Scientist: The target is L-fucose mutarotase: MPLKGVPAILTPQLLSVLASMGHADELLIADANFPASSQGVPTVLHMPGSSATELLEAILKLFPLDSFEATQATIMKQVHSDEDAPIVKEFQGILDNSYQTSDGATVHAGLERLERFAFYKRSKTVYAIISSGETRLYGNIIIKKGVIDGAGKTVIV

The starting binder is: GEREKFEAVMKGFEEEFEAVLAKLKEAKTYEDKKKALQEMSKLFKKFKEELADFSPKFWLEGRKVHRKYSEIFEPKALELVELKKQ

Backbone model:
């Protein structure tokens, strides 16, 4: 079901979710270990053939990150370390590549870091959860939808 | 009960949002308007954090309230972009 300019990994169901989200609605891209179905969120999409980083990169081709807060995404902190899990560096790079001013300058995306149970609590009020095939630990990221201007560009303030 | 608590959270959010909206309408500069919009964004976050403590049946109702106010927010965000050009 490919569309010109739309990554093929974005299924019709996922495209419908992305289009239906409003400003400040959140989307969780969850790793294979995340208990997606037990959070009570009405919309859970299962995409076990794709990694969280593949999904994030594809989604951000269409999805404007919210610029009205200091952080554009939320990741889960490691339980036994104050350091970021290795996958977080990949998330950061993907976010930064997508998060650009209207003149094309790259803006460093801010990451909110939540302890595991705080992350679970935050996930209860996301618009939707995508349960991915990501097998790397702590491979969960929440992104918040921003605003698109009349030229189709992300509003960055 | 839980319904009464939910309605109080919703009313609190609406009152805080309207207060910040009034600040936005009075703001003259790009920076003051930006600060007001950032304050509104924090209210959305606070509201969702409070909703997480309720049963799932209230999350859909909370989503409708969120959507109502995000539809007010979005045109104001676009106005800020236009003001930045000046």
């Amino acid at each position: 079901m490919p569309l010109k300019g739309v990554p093929a990994i974005l299924t019709p169901q996922l495209l419908s979710v992305l289009a239906s989200m409003g400003h400040a609605d959140e989307l969780l891209i969850a790793d294979a270990n995340f208990p997606a179905s037990s959070q009570g969120v009405p919309t859970v999409l299962h995409m076990p053939g794709s990694s969280a980083t593949e999904l994030l990169e594809a989604i951000l081709k269409l999805f404007p990150l919210d610029s009205f807060e200091a952080t554009q995404a939320t990741i889960m902190k490691q339980v036994h370390s104050d350091e970021d899990a290795p996958i977080v560096k990949e998330f950061q790079g993907i976010l930064d590549n997508s998060y650009q001013t209207s003149d094309g300058a790259t803006v460093h995306a801010g990451l909110e870091r939540l302890e595991r149970f705080a992350f679970y609590k935050r996930s209860k009020t996301v618009y939707a959860i995508i349960s991915s095939g990501e097998t790397r630990l702590y491979g969960n990221i929440i992104i918040k939808k921003g605003v698109i201007d009349g030229a189709g560009k992300t509003v960055i303030v | 009960g839980e319904r009464e608590k939910f309605e109080a959270v919703m009313k609190g959010f609406e009152e805080e949002f309207e207060a910040v909206l009034a600040k936005l309408k009075e703001a003259k500069t790009y920076e003051d308007k930006k600060k007001a919009l950032q304050e509104m964004s924090k209210l959305f976050k606070k509201f969702k954090e409070e909703l997480a403590d309720f049963s799932p049946k209230f999350w859909l109702e909370g989503r409708k309230v969120h959507r109502k106010y995000s539809e007010i927010f979005e045109p104001k965000a676009l106005e800020l972009v236009e003001l930045k050009k000046q």

Colleague: All structures and outcomes here are computed predictions about the interface, not measurements.

Scientist: What does E4A+W59R do to the binder?

Colleague: Glu4, in helix 1, has no stable target contact, while Trp59, in helix 3, rests against the target's Gln39, Gly40 and Lys124. The pair is predicted to boost binding greatly and becomes the incumbent. Arg59 hydrogen-bonds to the backbone of all three residues, while Ala4 has no partner. Arginine donating to exposed carbonyls probably explains the gain, though neither mutation is tested alone.

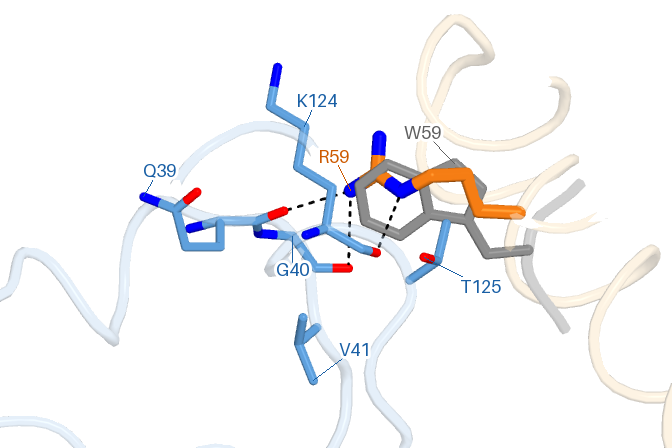
W59R beside target Gln39, Gly40 and Lys124, with the old side chain gray, the new one orange and target residues blue. Here and below, any dashes link polar atoms that lie close in one sampled model; the discussion ignores those that don't recur across predictions.

Scientist: Building on that, what about K34R+F73Y?

Colleague: Lys34, in helix 2, touches target Val157; Phe73, in helix 3, meets target His23 and Phe68. The predicted effect is strongly negative. Arg34 keeps its contact, but Tyr73 hydrogen-bonds to His23 and leaves Phe68. The hydroxyl may draw the ring out of a useful aromatic contact.

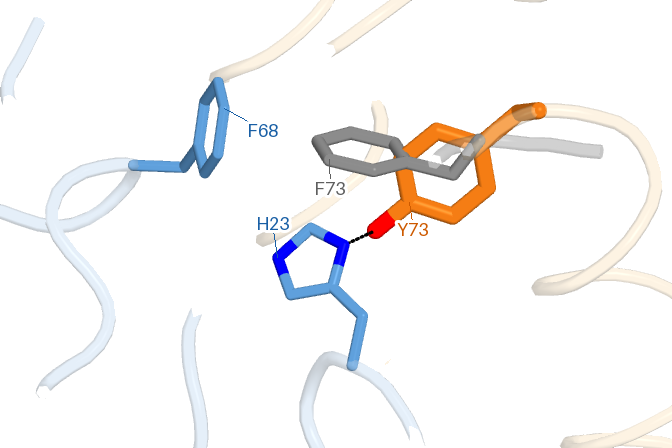
F73Y with target His23 and Phe68.

Scientist: And S41F+R63W+H66Q?

Colleague: Ser41, in helix 2, lies against target Phe68 and hydrogen-bonds to Glu69. In helix 3, Arg63 bonds to the target's Tyr127 backbone and His66 touches its Ala24. This variant is predicted to bind much more weakly. Phe41 reaches more of the target, but both hydrogen bonds vanish, and Gln66 only grazes target Asp25. Added bulk seems a poor substitute for polar anchoring.

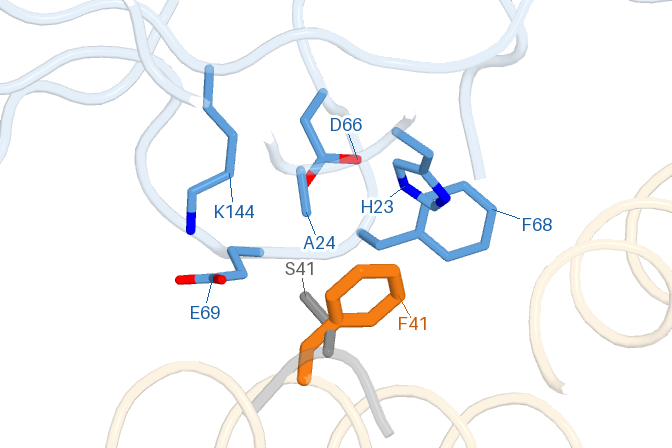
S41F among target His23, Ala24, Phe68 and Glu69.

Scientist: How does L51S+S70Q fare?

Colleague: Leu51, in helix 2, brushes target Thr125, and Ser70, in helix 3, sits against target His23. The variant underperforms badly in silico. Gln70 gains a hydrogen bond to His23, but Ser51 has no partner, and the binder's Ser41 and Lys42 lose their bonds to target Glu69. The longer glutamine may shift how the helices sit.

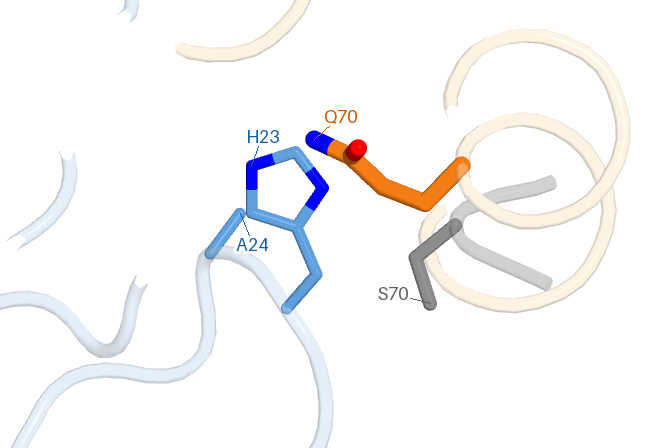
S70Q with target His23 and Ala24.

Scientist: What happens with K45R+E71K?

Colleague: Lys45, in helix 2, forms a salt bridge with target Glu112, close to the target's Arg122. Glu71, in helix 3, has no lasting contact. The pair is predicted to be neutral, so the incumbent stays. Arg45 loses the bridge and sits near the target's positive Arg122 and Lys144, while Lys71 stays free. That bridge may be worth little amid like charges.

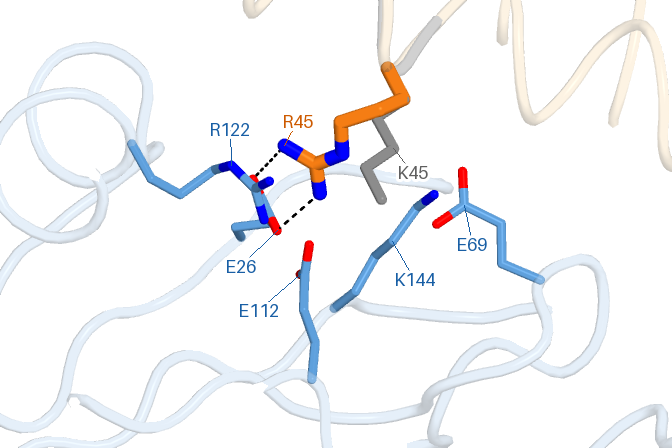
K45R near target Glu112, Arg122 and Lys144.

Scientist: What about Q38M+K48A+E74D?

Colleague: In helix 2, Gln38 touches target Phe68, and Lys48 bonds to the target's Glu26 and Ala24 backbone. Glu74, in helix 3, hydrogen-bonds to the target's His23 backbone. The set is predicted to diminish binding sharply. Met38 still meets Phe68, but Ala48 and Asp74 lose those polar links, probably because they lack the reach and, for alanine, the charge.

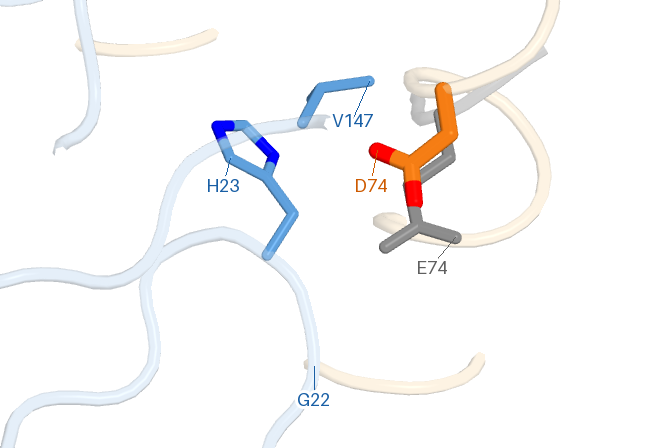
E74D with target Gly22, His23 and Val147.

Scientist: And R63S+F73V?

Colleague: Arg63 holds the target's Tyr127, and Phe73 lies against its His23 and Phe68. The pair is predicted to be deleterious. Neither replacement keeps a stable contact, and salt bridges gained elsewhere do not compensate. Both side chains appear too short to span the gap.

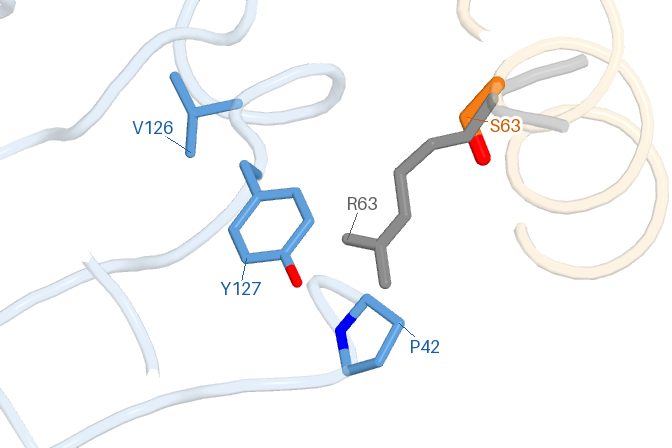
R63S near target Pro42, Val126 and Tyr127.

Scientist: What does S41R+L51T give?

Colleague: Ser41 hydrogen-bonds to target Glu69, and Leu51 skims target Thr125. The variant is predicted to bind far more weakly. Thr51 keeps a glancing contact, while Arg41 touches the target's Phe68 and Glu69 without the hydrogen bond. The binder's Lys42 and Lys48 also lose hydrogen bonds, suggesting that a large residue here displaces helix 2.

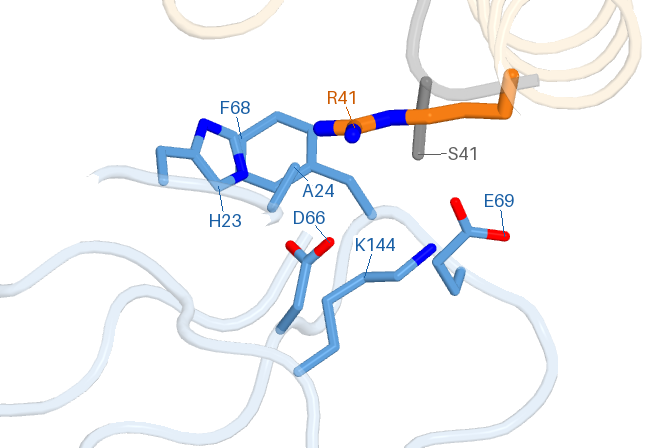
S41R among target Asp66, Phe68 and Glu69.

Scientist: How about L37M+R67T?

Colleague: Leu37, in helix 2, leans on target Phe68; Arg67, in helix 3, hydrogen-bonds to the target's Ser20 backbone. This variant underperforms in silico. Met37 retains Phe68, but Thr67 merely brushes target Asp25, and binder Arg63 loses its backbone bond. Threonine probably cannot reach Ser20.

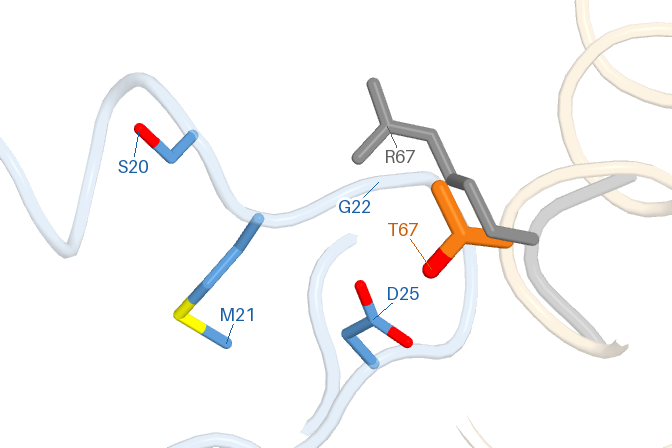
R67T with target Ser20 and Asp25.

Scientist: And K42S+R67L?

Colleague: Lys42, in helix 2, bonds through its backbone to target Glu69, and Arg67 reaches target Ser20. The predicted effect is strongly negative. Ser42 hardly meets Glu69, and Leu67 has no steady partner. Leucine's side chain cannot donate a hydrogen bond, which may explain part of the loss.

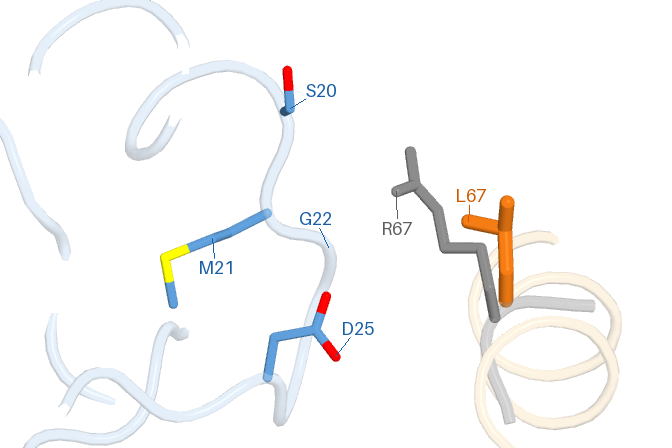
R67L with target Ser20 and Asp25.

Scientist: What comes of S41K+R63L?

Colleague: Ser41 and Arg63 hydrogen-bond to the target's Glu69 and Tyr127, respectively. The pair is predicted to be highly deleterious. Lys41 gains a salt bridge to target Asp66 and Leu63 settles against target Thr125, but both original bonds disappear. Helix 2 loses the same neighboring contacts as with Arg41, again suggesting crowding.

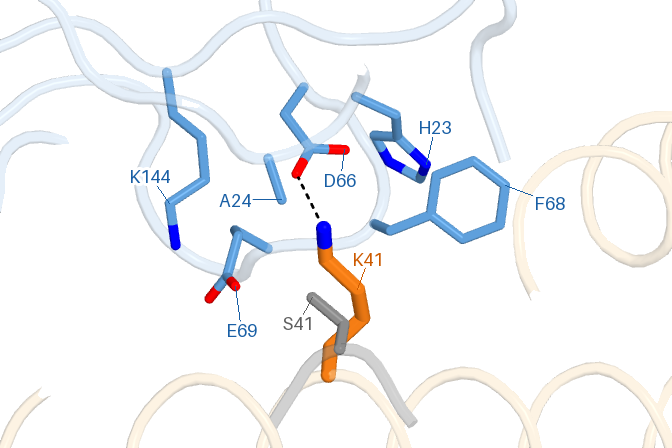
S41K among target Asp66, Phe68 and Glu69.

Scientist: What about K34A+R67Y?

Colleague: Lys34 rests on target Val157, and Arg67 bonds to target Ser20. These mutations are predicted to diminish binding greatly. Ala34 loses contact, while Tyr67 hydrogen-bonds to target Asp25 instead. That bond may be a poor trade for the backbone anchor, although trimming Lys34 could also matter.

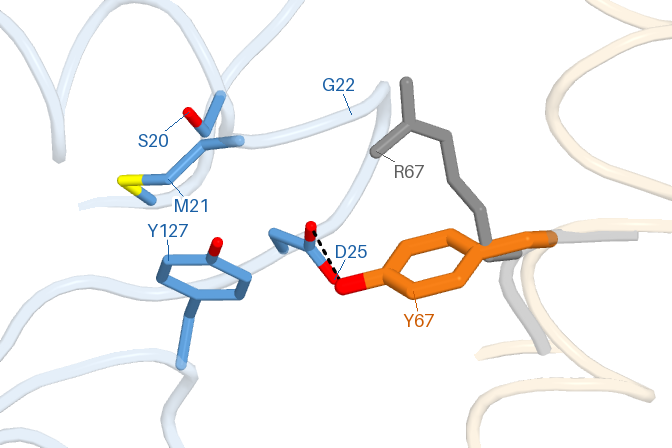
R67Y near target Ser20, Asp25 and Tyr127.

Scientist: How does L37D+Q38W+R67G do?

Colleague: Leu37 and Gln38 both contact target Phe68, while Arg67 holds target Ser20. The variant underperforms by a wide margin in silico. Asp37 still meets Phe68, Trp38 only grazes it, and Gly67 has no partner. A carboxylate probably suits that nonpolar ring poorly, and glycine may loosen helix 3.

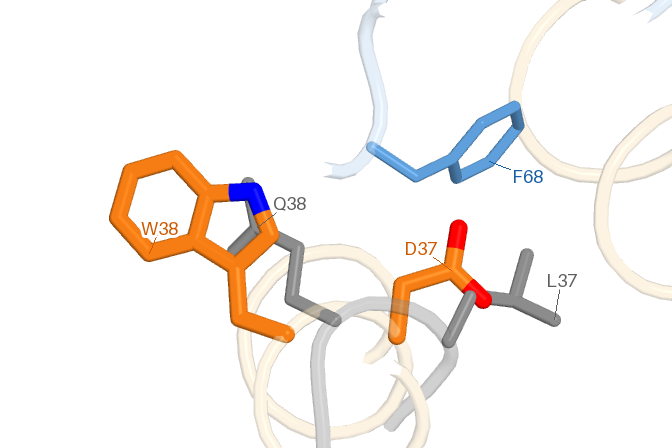
L37D and Q38W beside target Phe68.

Scientist: And H66M+R67D+F73I?

Colleague: His66 touches the target's Ala24, Arg67 its Ser20, and Phe73 its His23 and Phe68. This variant is predicted to bind much more weakly. Met66 and Ile73 disengage, and Asp67 sits near target Asp25. Charge repulsion plausibly compounds the lost packing.

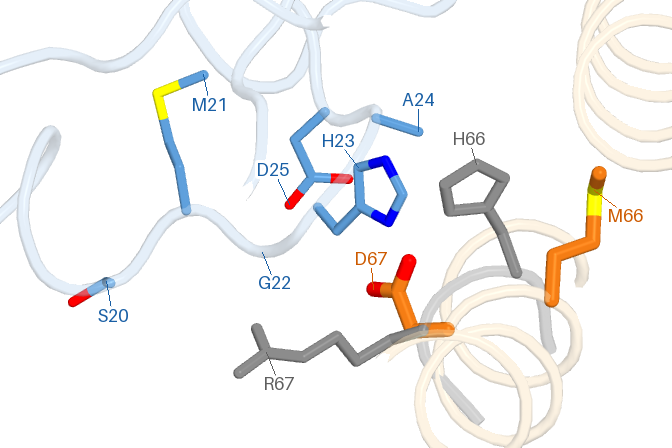
R67D and H66M near target Ser20, Ala24 and Asp25.

Scientist: What does R59W+H66Q do?

Colleague: Arg59 bonds to the target backbone at Gln39, Gly40 and Lys124, and His66 meets target Ala24. The predicted effect is negative. Trp59 lies against Gly40 and Lys124 without those bonds, and Gln66 makes only faint contacts. This fits a preference for arginine at 59, though H66Q may contribute.

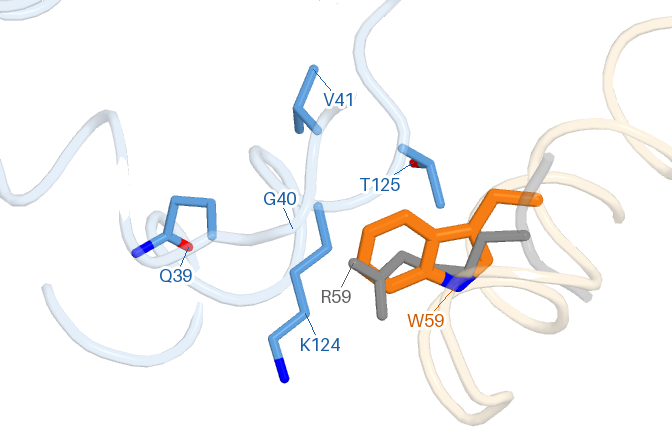
R59W with target Gln39, Gly40 and Lys124.

Scientist: How about Q38K+F44Q+E49D?

Colleague: All lie in helix 2. Gln38 touches the target's Phe68, Phe44 meets its His23, and Glu49 just brushes its Lys121 and Arg122. The variant is predicted to bind more tightly and becomes the incumbent. Asp49 forms a salt bridge with Lys121, while Lys38 and Gln44 only skim the target. The binder's Arg63 and Ser70 gain bonds to the target backbone as Arg59 and Glu74 each give one up. The new bridge may help, but no mutation is isolated.

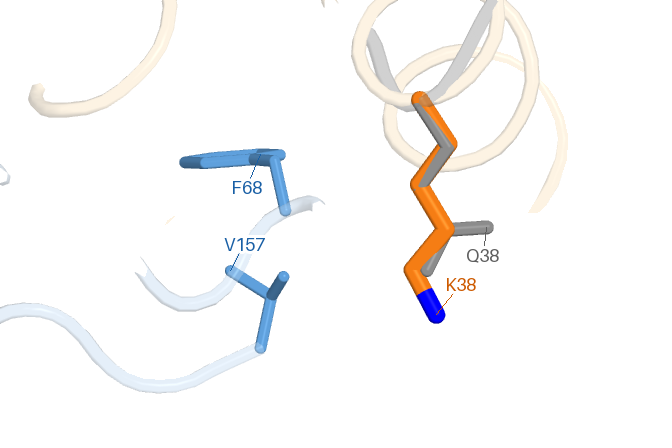
Q38K with target Phe68 and Val157.

Scientist: Which design is best overall?

Colleague: The one carrying E4A+Q38K+F44Q+E49D+W59R, which far outperforms the start in silico and has a confidently predicted interface: GERAKFEAVMKGFEEEFEAVLAKLKEAKTYEDKKKALKEMSKLQKKFKDELADFSPKFRLEGRKVHRKYSEIFEPKALELVELKKQ

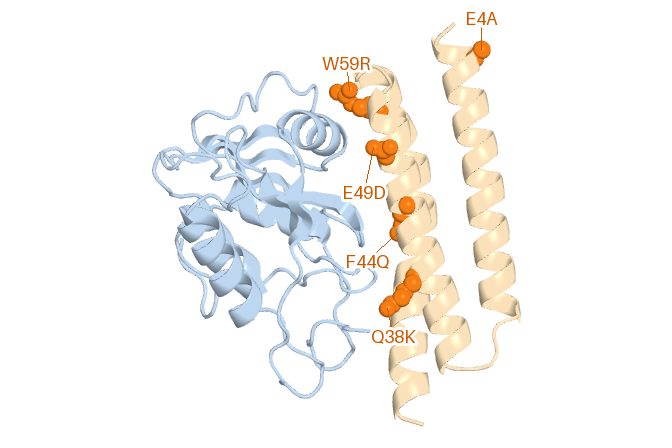
The final complex, with the target pale blue, the binder pale orange and side chains that differ from the start as orange spheres.

Scientist: What does this target want from a binder?

Colleague: The predictions favor long hydrogen-bond donors on helix 3 that reach the target's backbone: Arg59 to Gln39 and Lys124, Arg63 to Val126 and Tyr127, and Arg67 to Ser20. On helix 2, they favor a small, polar Ser41 beside target Glu69, a positive Lys48 facing target Glu26, and acidic Asp49 and Asp53 facing target Lys121. The binder's nonpolar Leu37 and aromatic Phe73 cover target Phe68, with Phe73 also meeting target His23.

Because the mutations come in groups, each preference is an inference. Still, the predictions argue against bulk at binder position 41, shortening Lys48, replacing Phe73 or any of those arginines, and placing acids beside the target's Phe68 or Asp25. A new contact often fails to repay the loss of an existing anchor.